Mutating a nanobody against a ribonuclease P protein

The target is the ribonuclease P protein component from the Patescibacteria group: MLPKENRLRLDKDIKTLFAKGKGVFGVICGIKYRSNHLSVSRFAVVVGIKVSKKAVVRNRLRRQIRAMLRQELEHFRPGYDLMILVRPAAVNQTRDEIQTDLLKNLKKTPVL

The starting nanobody, numbered sequentially along the chain, is: QVQLQESGGGLVQAGGSLRLSCAASGTDFESDIFGWYRQAPGKEREFVAAIIDDDITFYADSVKGRFTISRDNAKNTVYLQMNSLKPEDTAVYYCAVDVPDRRTGEWEQYWGQGTQVTVSS

This is the structural model for those sequences.
């Protein structure tokens, strides 16, 4: 589970992410990100119904990806807000395959 | 080549409604991030609404409860239903789409030309 300070609150902070954010395309996990001018980086994990109609599956994917982000926290540069968009292909992937794709795409952002 | 065409703008009295359309072409419609933005004279372009996939929506606080974003995948069209319009909603409204660029590994954002919405008091 991510520390509270590293959680991006989509209802309050999403506006500038879409207006001025950049994106990394990912077949399994995509990323939309922007500078936030804070001393930390913050993450949100978004899983839509196209990934699974079953809430239990969507929540499991959210928890898995948050755990992957927590494992890498000490390596992240501060000052960015990132939305991790889980793609439909993720439902058919192993945890290791998801983690590999996520880290590859995070390395294309300034946060790593 | 990605092209976006907005339509449905016009002059409306306060309290009225308009429905904007954004027809997309030149993509295989695999992008799942569409947005509406607006720019009033002398101001920066601001976010209005976004839709990811078919069910994940976000709204600016100023339009929440009054505007609804939706999409029709069969027509490659995104809509913005604008209800309870206020003079403060007067702006040029732009549609935007994030499209994957396989060569760079990034989403590239493409913009329409805009459609004018004028709300009279």
């Amino acid at each position: 589970m991510l520390p509270k300070e590293n959680r991006l609150r989509l209802d309050k902070d999403i506006k500038t992410l879409f207006a001025k954010g950049k994106g990394v395309f990912g077949v399994i996990c995509g990323i939309k990100y922007r500078s936030n001018h804070l001393s930390v980086s913050r993450f949100a994990v978004v899983v839509g119904i196209k990934v699974s109609k079953k809430a239990v599956v969507r929540n499991r994917l959210r928890r898995q990806i948050r755990a992957m982000l927590r494992q890498e926290l000490e390596h992240f540069r501060p000052g960015y807000d990132l939305m991790i968009l889980v793609r439909p292909a993720a439902v058919n992937q192993t945890r290791d395959e998801i983690q590999t794709d996520l880290l590859k795409n995070l390395k294309k952002t300034p946060v790593l | 080549q990605v092209q976006l065409q907005e339509s449905g703008g016009g002059l409306v009295q306060a309290g009225g409604s308009l429905r904007l359309s954004c027809a997309a072409s030149g993509t295989d419609f695999e992008s799942d991030i569409f947005g509406w933005y607006r720019q009033a004279p002398g101001k920066e372009r601001e976010f209005v609404a976004a839709i990811i996939d078919d069910d994940i929506t976000f709204y600016a606080d100023s339009v929440k409860g009054r505007f609804t974003i939706s999409r029709d995948n069969a027509k490659n069209t995104v809509y913005l239903q604008m209800n309870s319009l206020k003079p403060e909603d007067t702006a040029v409204y732009y549609c935007a789409v994030d499209v994957p660029d396989r060569r760079t590994g990034e989403w590239e954002q493409y913009w329409g030309q805009g459609t004018q919405v004028t709300v009279s008091s």

All structures and binding effects here are computed predictions, not measurements.

The first trial makes D53→E and D54→S in the binder's CDR2 and P100→F in CDR3. Grafting these onto the starting design is predicted to loosen its grip greatly. In the parent, meaning the best design so far, D53 forms a salt bridge with the target's R87, D54 forms one with its K50, and P100 rests on its F25. Serine gives up a charge, glutamate moves one outward, and phenylalanine replaces a compact, rigid residue. The mutant cannot be placed reliably on the target, so we cannot tell which change matters.

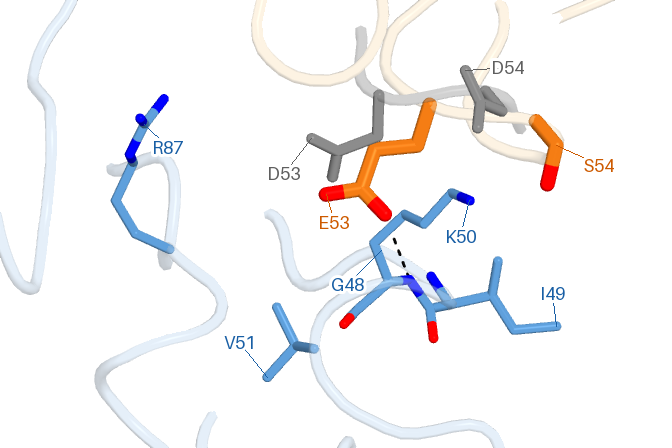
D53→E and D54→S near target K50 and R87, with old side chains in gray, new ones in orange and target residues in blue. Here and below, any dashes link polar atoms that lie close in one sampled model; the text goes by what most predictions agree on, which may be fewer bonds.

Adding I33→L, in CDR1, to the binder should make binding weaker. Isoleucine lies against the target's F18 and L85, while leucine keeps only F18, and the binder's Y37 also slips off that ring. Moving the side chain's branch point seems to spoil the fit in this arrangement, so the parent stays.

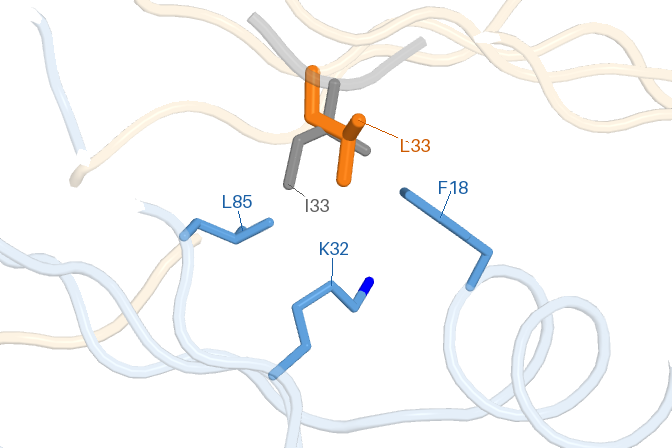
I33→L with target F18, K32 and L85.

Carrying W107→Y in CDR3, the modelled complex appears more stable than the parent. Tyrosine preserves tryptophan's backbone hydrogen bond to target G23 and its packing on G23 and F25. It trades contact with L85 for V24 and adds a hydrogen bond to the target's R87. An aromatic ring with a polar tip plausibly suits a spot where a strand surface meets an arginine. The binder's D55 also gains a hydrogen bond to the target's K50 backbone. This design becomes the parent.

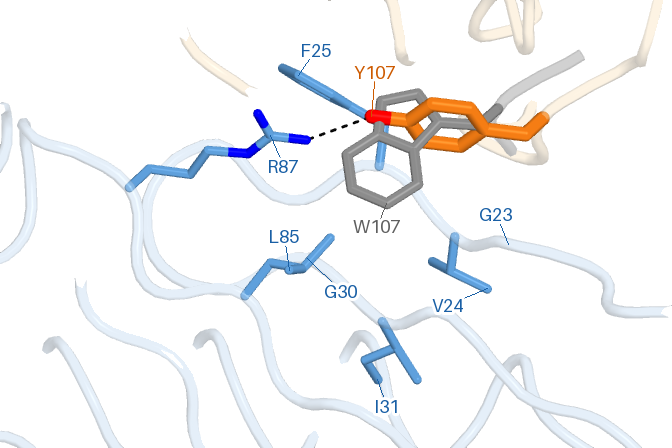
W107→Y with target G23, V24, F25, L85 and R87.

Relative to this parent, Q109→H in CDR3 makes the predicted interaction weaker. The glutamine only grazes target F18, and the histidine finds no lasting partner. Elsewhere, binder D55 loses its packing on target K50, and binder F58 leaves target V46. The ring appears to offer nothing in this pose to offset those losses, and it is not kept.

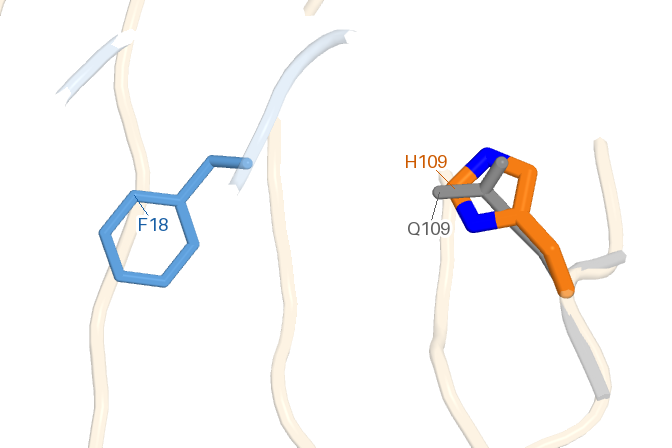
Q109→H beside target F18.

Our model suggests that E30→W, in CDR1, severely hinders recognition of the target. The glutamate has no stable contact, whereas tryptophan reaches the target's F25. But binder Y37, D55 and F58 lose packing on target F18, K50 and V46 respectively, and binder D61 ends up near the like-charged target D11. The new contact may come at the price of seating the rest of the binder less well. The parent stands.

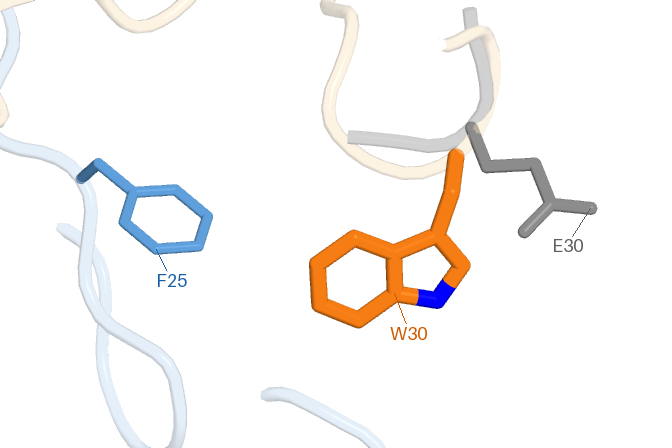
E30→W beside target F25.

If we introduce A50→V and F58→G in CDR2 with T104→H in CDR3, we can expect looser binding. Valine adds target I14 to alanine's contact with F18, and histidine loses threonine's faint touch on target K108. The biggest change is at binder position 58, where phenylalanine covers the target's L10, I14, F18, V46 and M83, and glycine merely brushes I14. Uncovering that hydrophobic patch is the likeliest cost, though it is not tested separately. None of these mutations is kept.

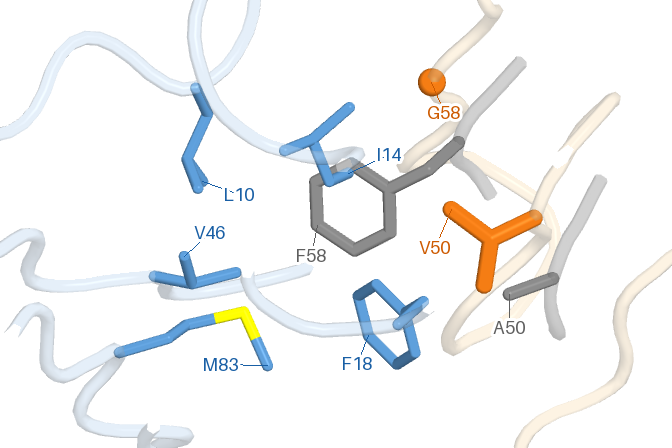
F58→G and A50→V with target L10, I14, F18, V46 and M83.

Grafting P100→M alone onto the parent is predicted to loosen its grip drastically. Proline sits against target F25, and the methionine version yields no trustworthy complex. Methionine is also hydrophobic, but it cannot restrain the backbone as proline does, which may matter for the shape of CDR3. Proline stays.

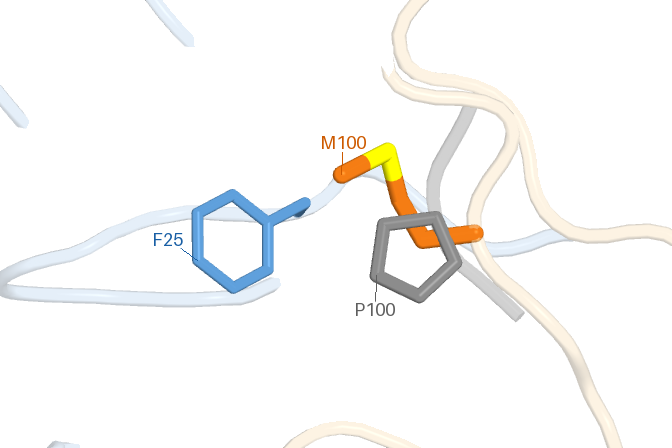
P100→M beside target F25.

Adding F58→L, T104→P and Y107→H should make binding much weaker. With no reliable pose, we can only consider what is given up. Leucine offers less surface than phenylalanine to the target's patch around I14 and F18, histidine is shorter than the tyrosine that reaches target R87, and proline constrains CDR3 at a position that hardly meets the target. Any of these could contribute, and all are dropped.

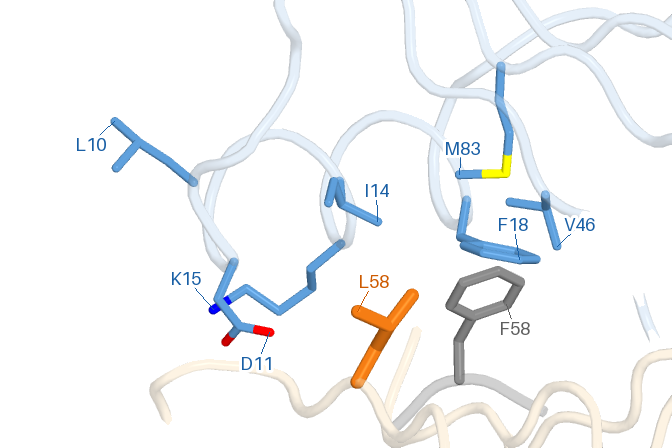
F58→L with target L10, I14, F18, V46 and M83.

Carrying S31→D and I33→L in CDR1, plus P100→A, the predicted complex appears less stable than the parent. Locally, the mutations look reasonable. Aspartate turns a glancing contact into a salt bridge with target R87, leucine settles against target K32 and L85, and alanine still touches F25. However, binder D55 lets go of target K50, and binder F58 loses V46. The new salt bridge apparently does not cover the combined cost, so the parent remains.

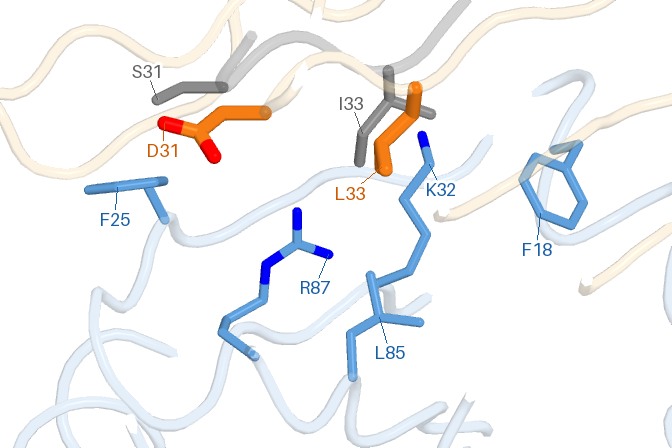
I33→L and S31→D with target F18, F25, K32, L85 and R87.

Relative to the parent, S31→V, I56→W and Q109→V make the computed interaction far weaker. Binder S31 and Q109 are only marginally in contact, but I56 in CDR2 fits against the target's V46 and G48. Tryptophan may be too bulky there, although without a credible pose the two valines cannot be excused. The set is discarded.

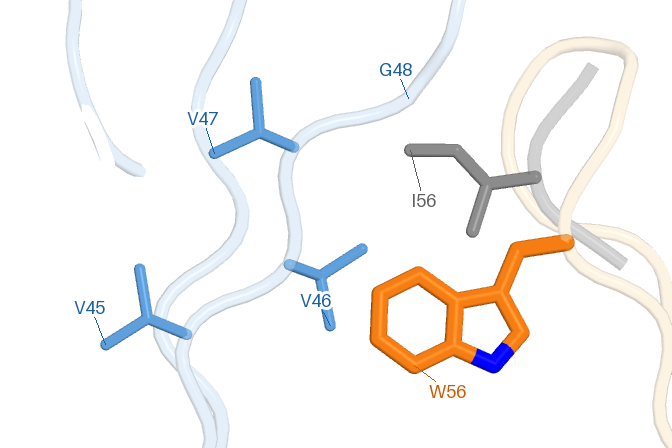
I56→W with target V45, V46, V47 and G48.

Our model suggests that A50→F, D55→Q and G105→W together greatly hinder recognition. In the parent, A50 touches target F18, D55 hydrogen bonds to the target backbone at I49 and K50, and G105 in CDR3 pairs backbone to backbone with target F25. The mutant puts large rings at two small positions and alters a polar anchor. No convincing complex emerges to separate these effects, and the parent is unchanged.

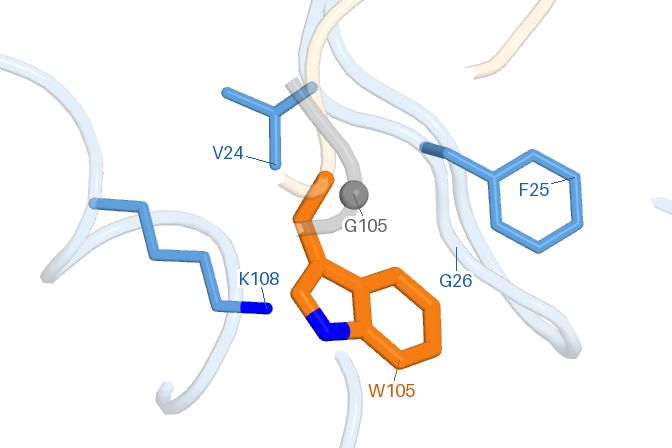
G105→W with target V24, F25, G26 and K108.

If we introduce only A50→Y, we can expect much looser binding. Alanine's methyl group lies against target F18, and with tyrosine the binder has no dependable pose. Valine, phenylalanine and tyrosine have now all appeared here in losing designs, which suggests little spare room, though only tyrosine is tested alone. Alanine is retained.

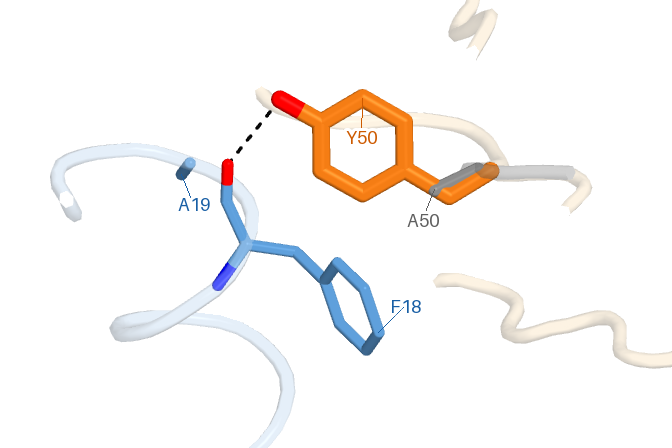
A50→Y with target F18 and A19.

Grafting I33→L, D54→I and G105→W onto the parent is predicted to improve its grip. Tryptophan keeps glycine's backbone hydrogen bond to target F25 and adds packing on F25 and G26. Leucine rests on target F18, while isoleucine gives up aspartate's contact with K50 without finding a steady replacement. The whole pose shifts: binder D32 forms a salt bridge with target K50, binder I52 gains V46 and M83, and binder F47 and A50 leave F18, as does the hydrogen bond from Y37.

The added aromatic surface is an attractive explanation, but the gain belongs to the combination. I33→L and G105→W both appeared in earlier losing designs, so their value probably depends on their neighbors and the pose. All three mutations pass into the new parent.

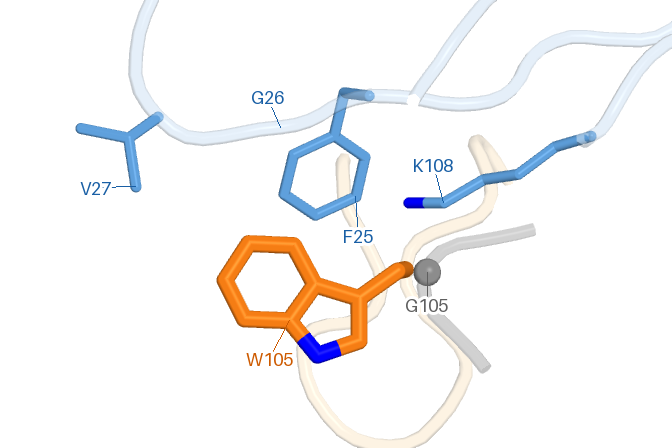
G105→W with target F25, G26, V27 and K108.

Adding P100→M to this new parent should make binding much weaker. Methionine still lies on target F25, but binder W105 loses its packing on G26, and binder Y107 loses its backbone hydrogen bond to G23. This supports the idea that proline holds CDR3 in shape for its neighbors, so it stays.

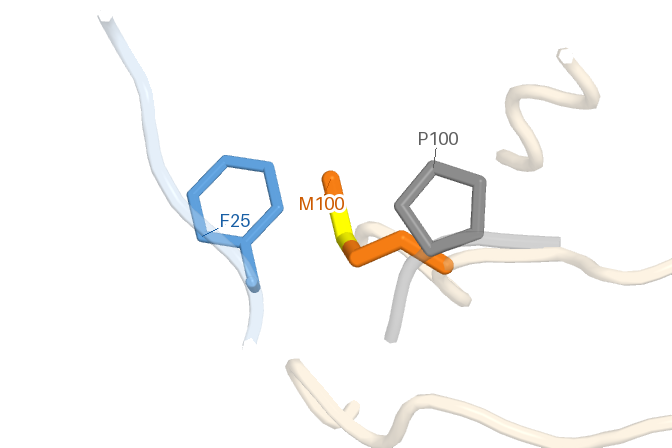
P100→M against target F25.

Carrying D53→E, R102→K and W105→F, the modelled complex appears far less stable than the parent. In the shifted pose, D53 nestles along target G48 to K50 and hydrogen bonds to the backbone of I49 and K50. The longer glutamate retains only packing on K50. Phenylalanine holds on to target F25 but misses G26, and the salt bridge from binder D32 disappears. Lysine avoids arginine's unfavorable closeness to target R87, yet that apparently cannot compensate. Even conservative swaps can undo a close fit, and these are rejected.

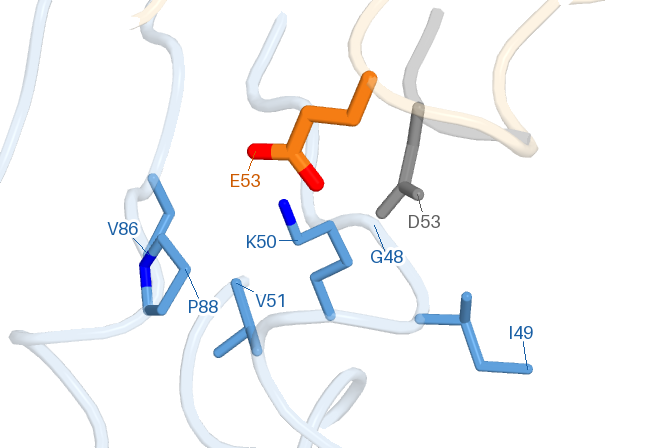
D53→E with target G48, I49, K50 and V51.

Relative to the parent, D32→Q in CDR1 with D101→N and Q109→H in CDR3 makes the predicted interaction stronger. Glutamine surrenders the salt bridge to target K50 and only skims L85, V86 and R87, while asparagine grazes target F25 just as aspartate did. Position 109 now hydrogen bonds to the target's F18 backbone, and histidine keeps that bond while adding packing on F18. Binder W111 also gains target A19, and binder D55 gains G48. The shifted pose may give histidine an opportunity it lacked before, though its share is not isolated. This design becomes the parent.

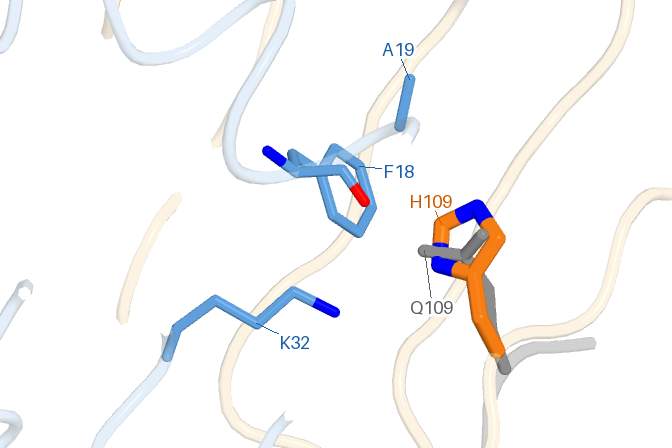
Q109→H with target F18, A19 and K32.

Our model suggests that D98→Y, in CDR3, strongly hinders recognition. The aspartate lies against target F18 and forms a salt bridge with target K32. Tyrosine removes the charge and adds bulk, either of which could explain why no reliable pose is found. Aspartate stays.

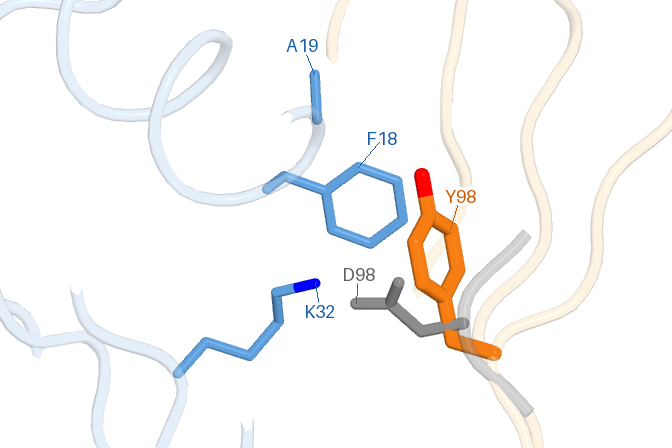
D98→Y with target F18, A19 and K32.

The best design overall carries D32→Q, I33→L, D54→I, D101→N, G105→W, W107→Y and Q109→H. It is predicted to bind far better than the start, with a confidently modelled interface: QVQLQESGGGLVQAGGSLRLSCAASGTDFESQLFGWYRQAPGKEREFVAAIIDIDITFYADSVKGRFTISRDNAKNTVYLQMNSLKPEDTAVYYCAVDVPNRRTWEYEHYWGQGTQVTVSS

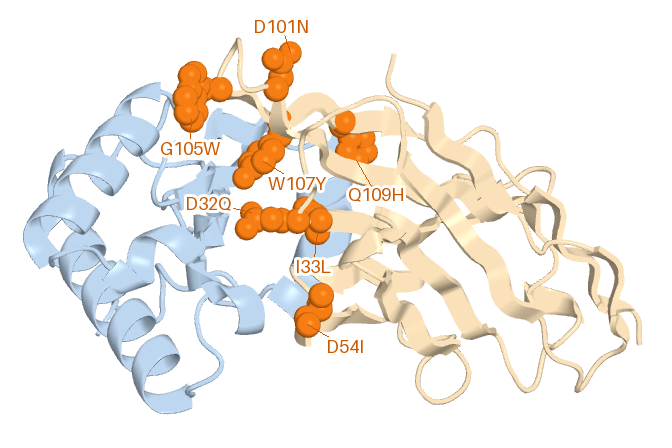
The final complex, with the target in pale blue, the binder in pale orange and side chains that differ from the start as orange spheres.

For this target, the predictions favor a binder that surrounds F18 and covers the hydrophobic surface nearby. Binder L33, Y37, A96, D98 and H109 meet F18, F47 and an aromatic F58 cover the helix around I14, and I52 lies on V46, M83 and L85. Along the target's G23 to G26, they favor aromatic residues at binder positions 105 and 107 that keep their backbone hydrogen bonds, supported by proline at 100. Short acidic side chains suit the polar anchors, with binder D53 and D55 bonding to the target backbone around I49 and D98 pairing with target K32.

The predictions argue against replacing the binder's P100 or putting large rings at 30, 50 or 98. Less certainly, since these changes come in groups, they disfavor lengthening D53, enlarging I56 or shrinking F58. An extra contact or salt bridge is not enough by itself: the favored designs fit across the whole site, and the value of a mutation at binder position 33, 105 or 109 appears to depend on the rest of the design.